The target is a helix-turn-helix transcriptional regulator from Bacillota: MSLNERIKFCMKEKNINQKQLSLLTNITESSISKYLNDERTPRIDVLVNIAKALGVTTDYLLGEEKKENLNLANIKLVLARGKKSLTEEEKIELIKFILEDND

The starting antibody Fv, numbered sequentially along each chain, is: VH: QVQLVQSGAEVKKPGSSVKVSCKASGGDFSRSEISWVRQAPGQGLEWMGRIMVVEGDTNYAQKFQGRVTITADKSTSTAYMELSSLRSEDTAVYYCARLEASLDSSGKLVRNEVWGQGTAVTVSS VL: DIQMTQSPSSLSASVGDRVTITCRASQSIDNDLSWYQQKPGKAPKLLIYAASSLESGVPSRFSGSGSGTDFTLTITSLQPEDFATYYCQQYDSDPKTFGQGTKVEIK

Co-folded model of the target and the binder:
């Protein structure tokens, strides 16, 4: 499941529509719609706010995809185009991502 | 125990600008909506605009469009309302209000609202 | 913009009376309506949100009803502290708009 699909799933489980989510998060309905339709990716602080409003953790919303979505956009795009291995530069970027996230 | 404390009273000349501050303590300012409402002497409440602090989104009543600017500073938990090109009819008490919503244990949406004490602005020559 | 019209603009009542104030929206606002109480020199105080939901700490003698365009605030058994001005506000869409207010005075 992608991030936007996990958010929609939580909304359905909680019986929350877009207007109610807007009220709970203080994010405009227009922006909520863009997040739900994968037209915009929320920043981490926005995601924390949405998770809090839905009574779940950010890890729950991100699942496996959090680790890919943060800093691997180029590598993810390369893998999506059918390349089978990472370049040395891509490996270095992955290592940097892991080390920075390990506070 | 959320509180909003506004800046002090101001006396302004026509054509000038005023910037009123609204400092929040308690609660999570970064997740708030801050609205600004004014009340001229002997008159009703007039909604001016609001900011949704998370993304900085603003909306202004048409009457004030072009003259009002609402901003927020997350680092100081302070919202600001600036009104330019002041006229005598802008003499009023200016309030900020913070809106909060949550779900209770049964999943019902609950609202809470906190108001600042008000800031008197007098516009006279 | 959604126009909010309150009725009456003022009323006189005695302690113990039942008071009814109405608010009409120029278009449907579902149940996105708040009622406020304001005393002289004080900030407004939220009484009711979502047309009928009582804010925490508000006495049960206050009640709200209605949906769509027609809304009512009712105060049963008016108390001395209830003499104030009352406002409705729609929050269905921006810009938010207030009714013109209803002053409840001692008879």
């Amino acid at each position: 499941m992608s991030l936007n699909e996990r958010i929609k799933f939580c909304m359905k489980e909680k019986n929350i529509n877009q207007k109610q989510l807007s009220l709970l998060t203080n994010i405009t309905e227009s922006s909520i719609s863009k997040y739900l339709n994968d037209e915009r990716t929320p920043r981490i602080d926005v995601l924390v706010n949405i998770a809090k409003a839905l009574g779940v953790t950010t890890d729950y919303l991100l699942g496996e995809e959090k680790k890919e979505n943060l800093n691997l956009a180029n590598i993810k795009l390369v893998l999506a185009r059918g390349k089978k291995s990472l370049t040395e530069e891509e490996k270095i970027e992955l290592i940097k991502f892991i080390l920075e996230d390990n506070d | 125990q959320v509180q909003l404390v506004q800046s002090g009273a101001e006396v302004k000349k026509p054509g000038s600008s005023v910037k009123v501050s609204c400092k929040a303590s308690g609660g999570d300012f970064s997740r708030s909506e801050i609205s600004w409402v004014r009340q001229a002497p002997g008159q009703g409440l007039e909604w001016m605009g609001r900011i949704m602090v998370v993304e900085g989104d603003t909306n202004y009543a048409q009457k004030f469009q072009g003259r009002v600017t609402i901003t927020a500073d997350k680092s100081t938990s302070t919202a600001y309302m600036e009104l330019s090109s002041l006229r005598s009819e802008d003499t009023a008490v200016y309030y900020c209000a913070r809106l909060e919503a949550s779900l209770d244990s049964s999943g019902k949406l609950v609202r809470n609202e906190v108001w600042g004490q008000g800031t008197a602005v007098t516009v006279s020559s | 913009d959604i126009q909010m019209t309150q009725s009456p603009s003022s009323l006189s009542a005695s302690v113990g009376d039942r008071v009814t104030i109405t608010c009409r929206a120029s278009q449907s606002i579902d149940n996105d309506l708040s009622w406020y109480q304001q005393k002289p020199g004080k900030a407004p105080k939220l009484l009711i949100y979502a047309a009928s939901s009582l804010e925490s700490g508000v006495p049960s003698r206050f009640s709200g009803s209605g949906s769509g365009t027609d809304f009512t605030l009712t105060i049963t058994s008016l108390q001395p502290e209830d003499f104030a001005t009352y406002y409705c506000q729609q929050y269905d869409s921006d810009p938010k708009t207030f009714g013109q207010g209803t002053k409840v005075e001692i008879k």

All structures and changes in binding described here are computed predictions rather than experimental observations.

The first mutant is heavy R31T+D57T. Heavy Arg31, in CDR-H1, hydrogen-bonds to target Asn49 and the Asn26 backbone and lies against Lys52, while heavy Asp57 rests on target Thr28. Introducing the pair sharply lowers predicted affinity, and the starting sequence remains the working design. The complex cannot be modelled reliably, so the contacts offer no explanation.

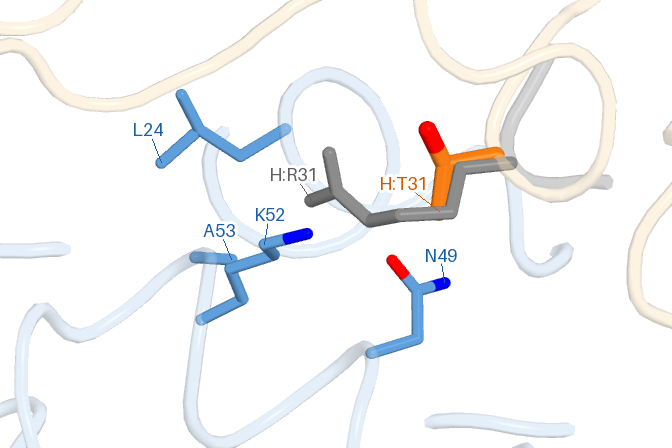
Heavy R31T is overlaid on the earlier pose, with the old side chain gray, the new one orange, and target residues including Asn49 and Lys52 blue. Each close-up shows one of several predicted models, with close polar atoms joined by dashes; the discussion ignores those that don't recur across predictions.

Heavy R31N+M52G changes the same arginine along with heavy Met52, which sits in CDR-H2 against target Asn26, Ile27 and Thr28. The predicted binding outlook is strongly negative. Both new residues only graze the target, and heavy Glu55 loses its hydrogen bond to target Ser31. Removing the methionine side chain plausibly leaves the target loop unsupported, although the two effects are not separated.

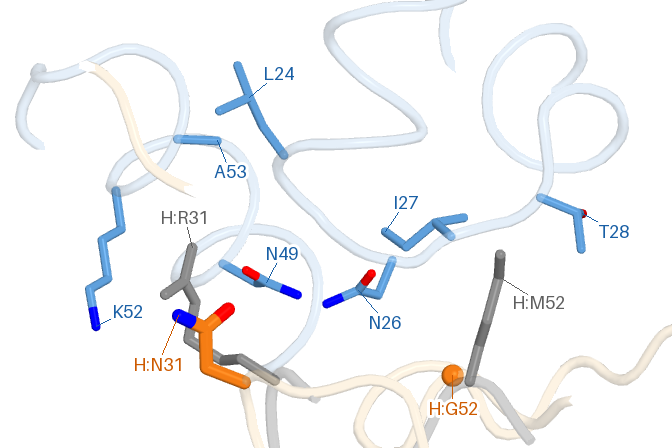
Heavy R31N+M52G is shown with target Asn26, Ile27, Thr28, Asn49 and Lys52.

Heavy E55D+L99V shortens two side chains. Heavy Glu55, in CDR-H2, forms a salt bridge with target Arg40 and hydrogen bonds with Ser31 and Tyr35, whereas heavy Leu99, in CDR-H3, scarcely reaches target Asn26. Together the replacements give a severely compromised computed affinity. No dependable pose emerges, but aspartate may be too short to reach the glutamate's partners.

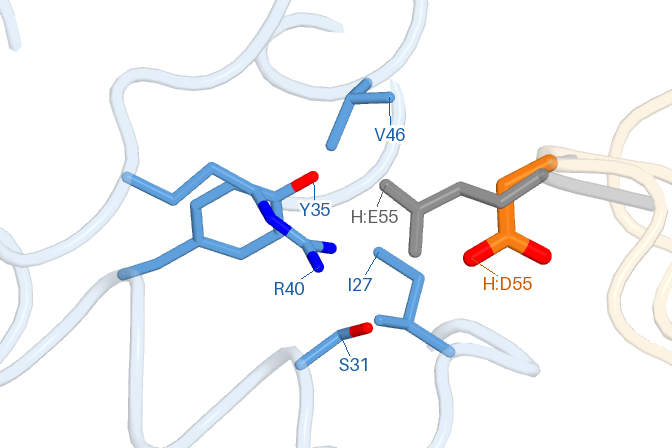
Heavy E55D is overlaid on the earlier pose near target Ser31, Tyr35 and Arg40.

Heavy M52F puts an aromatic ring in place of the methionine lying along target Asn26, Ile27 and Thr28. This replacement raises predicted affinity and enters the working design. Phenylalanine covers the same residues, and its rigid, nonpolar face may fit the loop better. The contacts alone do not explain the gain, since heavy Val54 and Glu55 both give up interactions.

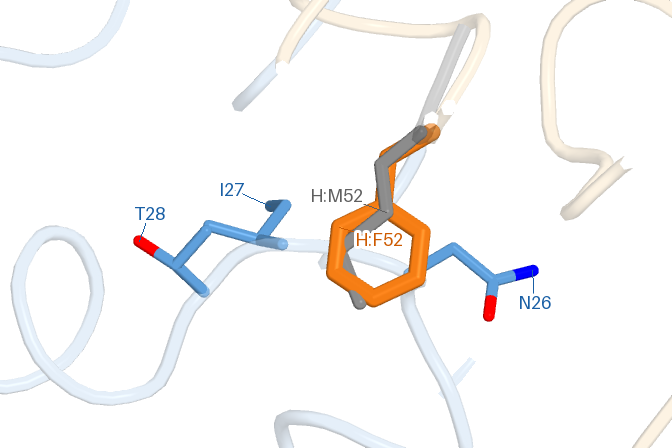
Heavy M52F is shown with target Asn26, Ile27 and Thr28.

Heavy S32V+E33D alters two CDR-H1 residues that only brush target Asn26 in the working design. Binding is expected to be much weaker. Heavy Asp33 settles against that asparagine and some contacts return elsewhere, but heavy Val54 loses its backbone hydrogen bond to target Arg43, and heavy Glu55 its salt bridge to target Arg40. These losses probably outweigh the gains.

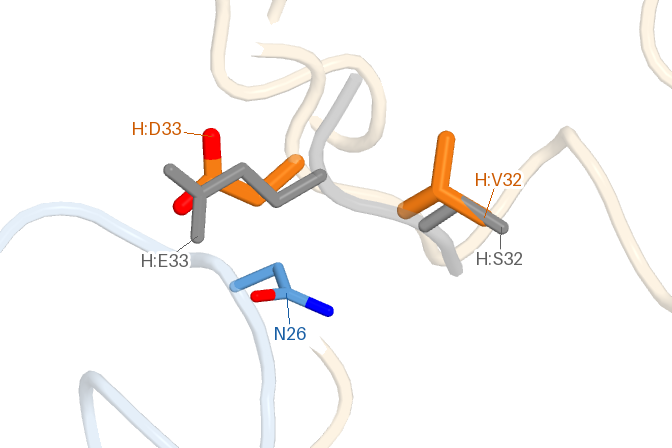
Heavy S32V+E33D is shown with target Asn26.

In CDR-H3, heavy L99Y+R111I replaces residues in marginal contact with target Asn26 and Leu23, respectively. The mutant has a greatly reduced modelled affinity. Heavy Tyr99 presses on target Leu23, heavy Ile111 makes no lasting contact, and heavy Leu109 loses its packing on target Gln20 and Leu24. The bulky ring or the lost charge may disturb how the loop meets this helix.

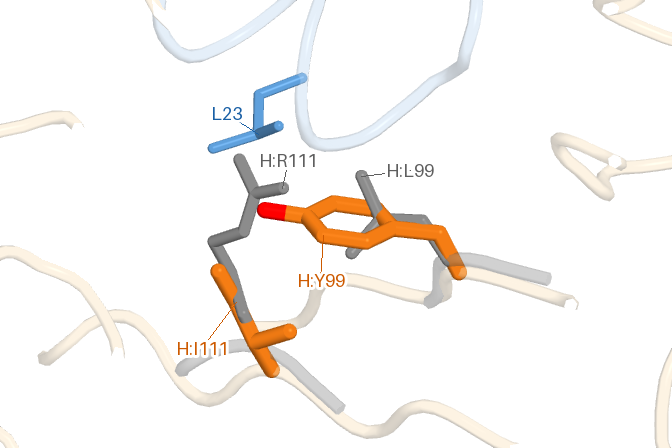
Heavy L99Y+R111I is shown with target Leu23.

Light E55R reverses the charge of a CDR-L2 residue that has no persistent contact with the target. Introducing it keeps predicted affinity about the same, and it is not carried forward. The arginine also finds no stable partner on the target, which likely explains the tolerance.

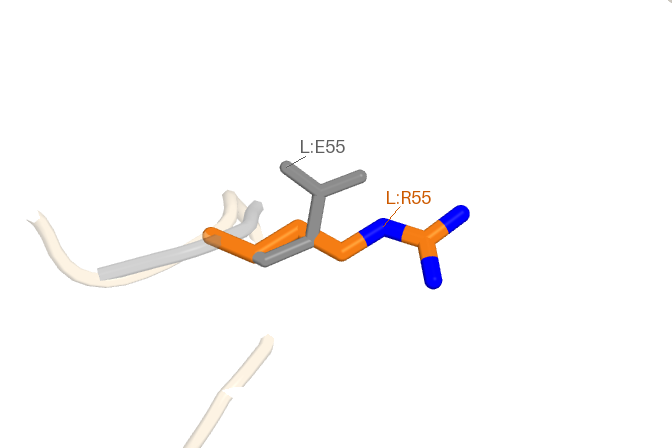
Light E55R is shown with the old binder overlaid on the new pose and no target residue close enough to draw.

Heavy A101I+L103Y enlarges two CDR-H3 residues. Both rest on target Leu24, and heavy Leu103 also meets target Lys14 and Ile16. The computed outlook is strongly unfavorable. No trustworthy pose is obtained, so crowding of this largely hydrophobic patch is only a conjecture.

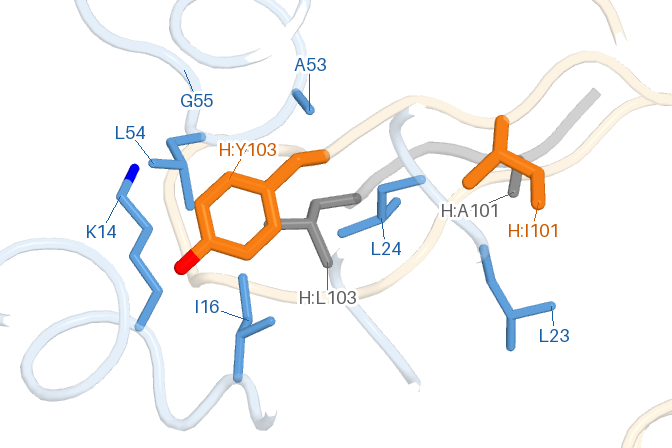
Heavy A101I+L103Y is overlaid on the earlier pose near target Lys14, Ile16 and Leu24.

Heavy S102G+L109S trims the same loop, where heavy Ser102 skims target Leu24 and heavy Leu109 lies against target Gln20 and Leu24. The resulting affinity is predicted to be far lower. The binder shifts, heavy Ser109 hydrogen-bonds to target Asn49, and heavy Ala101 and Leu103 lose their packing on target Leu24 and Ile16, respectively. The new polar bond seems a poor substitute for hydrophobic anchoring.

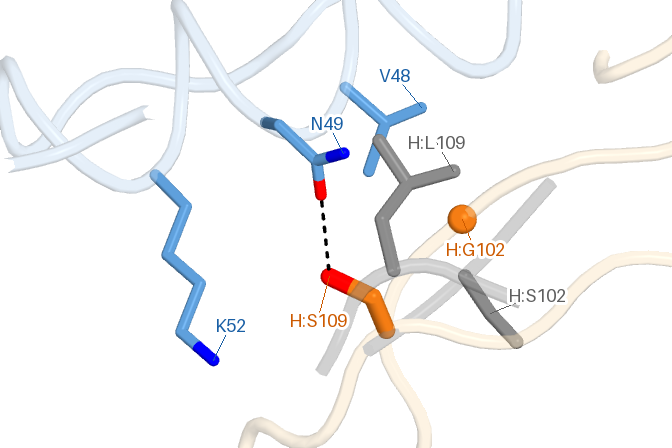
Heavy S102G+L109S is shown near target Val48, Asn49 and Lys52, with the old binder overlaid on the new pose.

Heavy R31N+L99M replaces the arginine that engages target Asn26, Asn49 and Lys52, and the leucine at the edge of target Asn26. The pair raises modelled affinity and joins heavy M52F in the working design. Heavy Asn31 keeps the backbone hydrogen bond to target Asn26, adds another bond to it and rests on target Asn49, while heavy Met99 makes only faint contact. A neutral amide may suit these asparagines while removing a positive charge near target Lys52, though neither replacement is isolated. The earlier loss with heavy R31N+M52G therefore probably depends on the glycine.

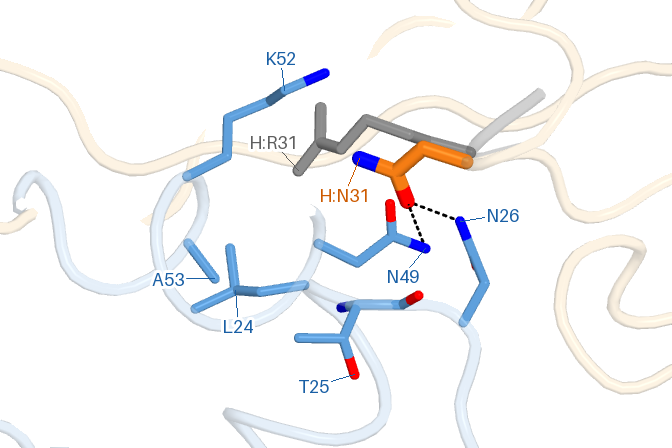
Heavy R31N is shown with target Asn26, Asn49 and Lys52.

Heavy E55V removes the carboxylate that pairs with target Arg40 and hydrogen-bonds to Tyr35, from a side chain that also touches target Val46. The binding forecast is strongly negative, and the mutant cannot be placed reliably on the target. Taken with the aspartate mutant, this suggests that the position needs both charge and reach.

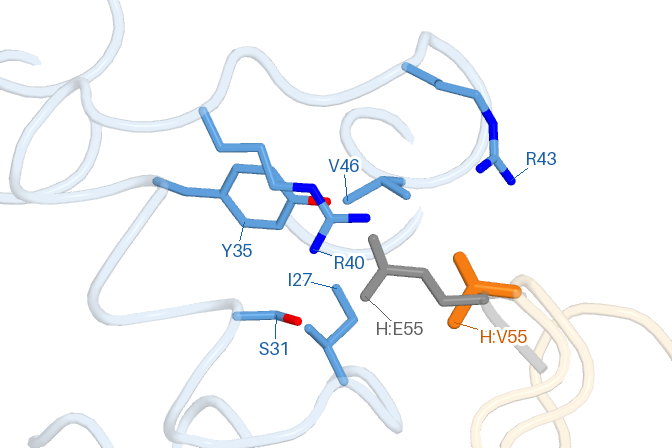
Heavy E55V is overlaid on the earlier pose near target Tyr35, Arg40 and Val46.

Heavy F52Y+L103R adds a hydroxyl to the ring covering target Asn26, Ile27 and Thr28, and replaces the leucine on target Ile16 and Leu24. These replacements give a severely compromised predicted affinity. The pose is uncertain, but either change could be costly by burying a polar group where nonpolar packing stood.

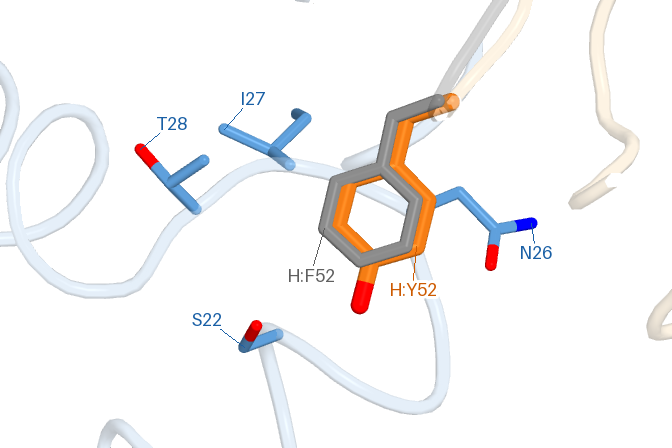
Heavy F52Y is overlaid on the earlier pose near target Asn26, Ile27 and Thr28.

Heavy S32G+L103N exchanges that same leucine and a serine that hardly contacts target Asn26. Introducing both greatly lowers computed affinity. Heavy Asn103 leaves target Ile16 and Leu24 and merely grazes Ala53, while heavy Gly32 stays peripheral. Lost hydrophobic packing is a likely cause, although glycine may also loosen CDR-H1.

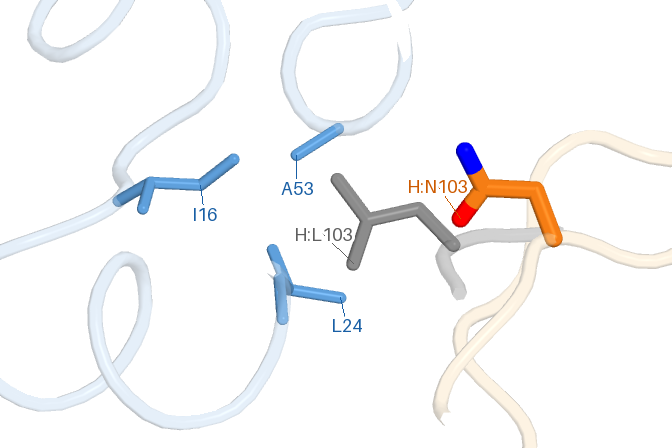
Heavy L103N is shown with target Ile16, Leu24 and Ala53.

Heavy E100Q + light D92N neutralizes two acids. Heavy Glu100 has no sustained target contact, whereas light Asp92, in CDR-L3, holds target Lys19 through a salt bridge and a backbone hydrogen bond. The predicted outlook is positive, and both replacements pass into the working design. Heavy Gln100 and light Asn92 only brush target Asn26 and Lys19, respectively, but heavy Asn31 gains a hydrogen bond to the target Leu24 backbone and contact with Thr25. The benefit may thus be indirect, and cannot be assigned to either replacement.

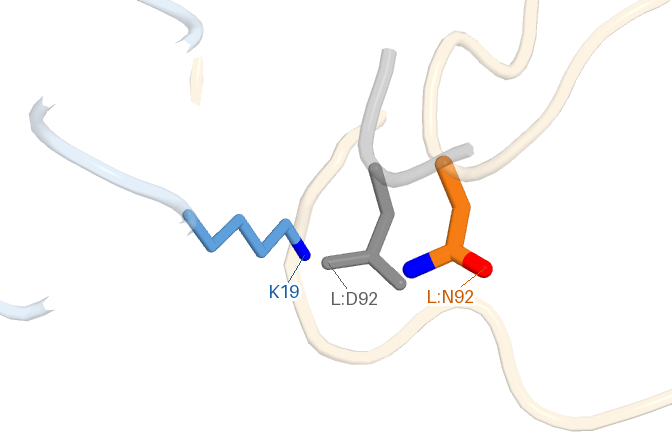
Light D92N is shown with target Lys19.

Heavy V54A shrinks a CDR-H2 residue that nestles against target Asp45, Val46 and Asn49 and makes a backbone hydrogen bond with Arg43. The mutant has a reduced modelled affinity, so valine is retained. The backbone bond survives but the packing disappears, suggesting that alanine is too small to fill the site.

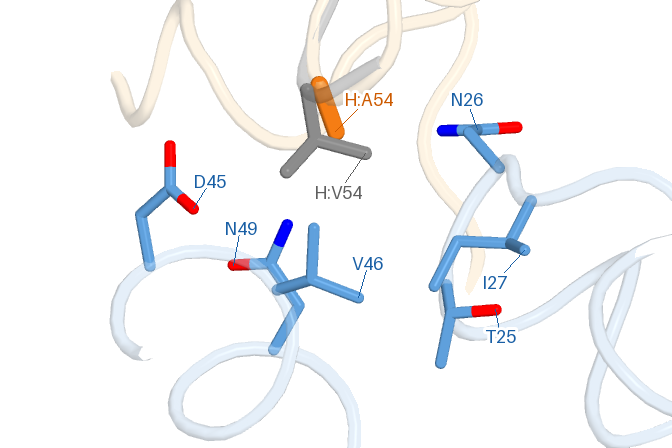
Heavy V54A is shown with target Asp45, Val46 and Asn49.

The best design overall carries heavy R31N+M52F+L99M+E100Q and light D92N, and is predicted to bind far better than the starting antibody, through a confidently modelled interface: VH: QVQLVQSGAEVKKPGSSVKVSCKASGGDFSNSEISWVRQAPGQGLEWMGRIFVVEGDTNYAQKFQGRVTITADKSTSTAYMELSSLRSEDTAVYYCARMQASLDSSGKLVRNEVWGQGTAVTVSS VL: DIQMTQSPSSLSASVGDRVTITCRASQSIDNDLSWYQQKPGKAPKLLIYAASSLESGVPSRFSGSGSGTDFTLTITSLQPEDFATYYCQQYNSDPKTFGQGTKVEIK

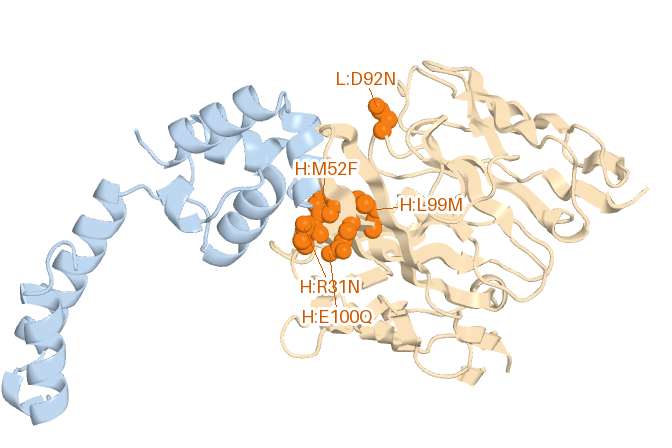
The final complex shows the target in pale blue and the binder in pale orange, with side chains that differ from the start as orange spheres.

Against this target, the predictions favor a binder that covers the loop from Asn26 to Thr28 with a phenylalanine at heavy 52, supported by a hydrogen-bonding asparagine at heavy 31. They favor the branched bulk of heavy Val54 against target Asp45, Val46 and Asn49, and the long acidic side chain of heavy Glu55 for target Ser31, Tyr35 and Arg40. The target patch of Ile16, Leu23 and Leu24 is best matched by aliphatic residues, with alanine at heavy 101 and leucines at heavy 103 and 109. Salt bridges complete the modelled interface, joining heavy Asp28 to target Lys52, heavy Lys74 to target Asp45, and light Asp30 and Asp32 to target Lys19, while acids at heavy 100 and light 92 appear dispensable. Although much of the evidence comes from paired replacements, the predictions disfavor shortening heavy 52, 54 or 55, and making the hydrophobic CDR-H3 contacts polar or bulkier.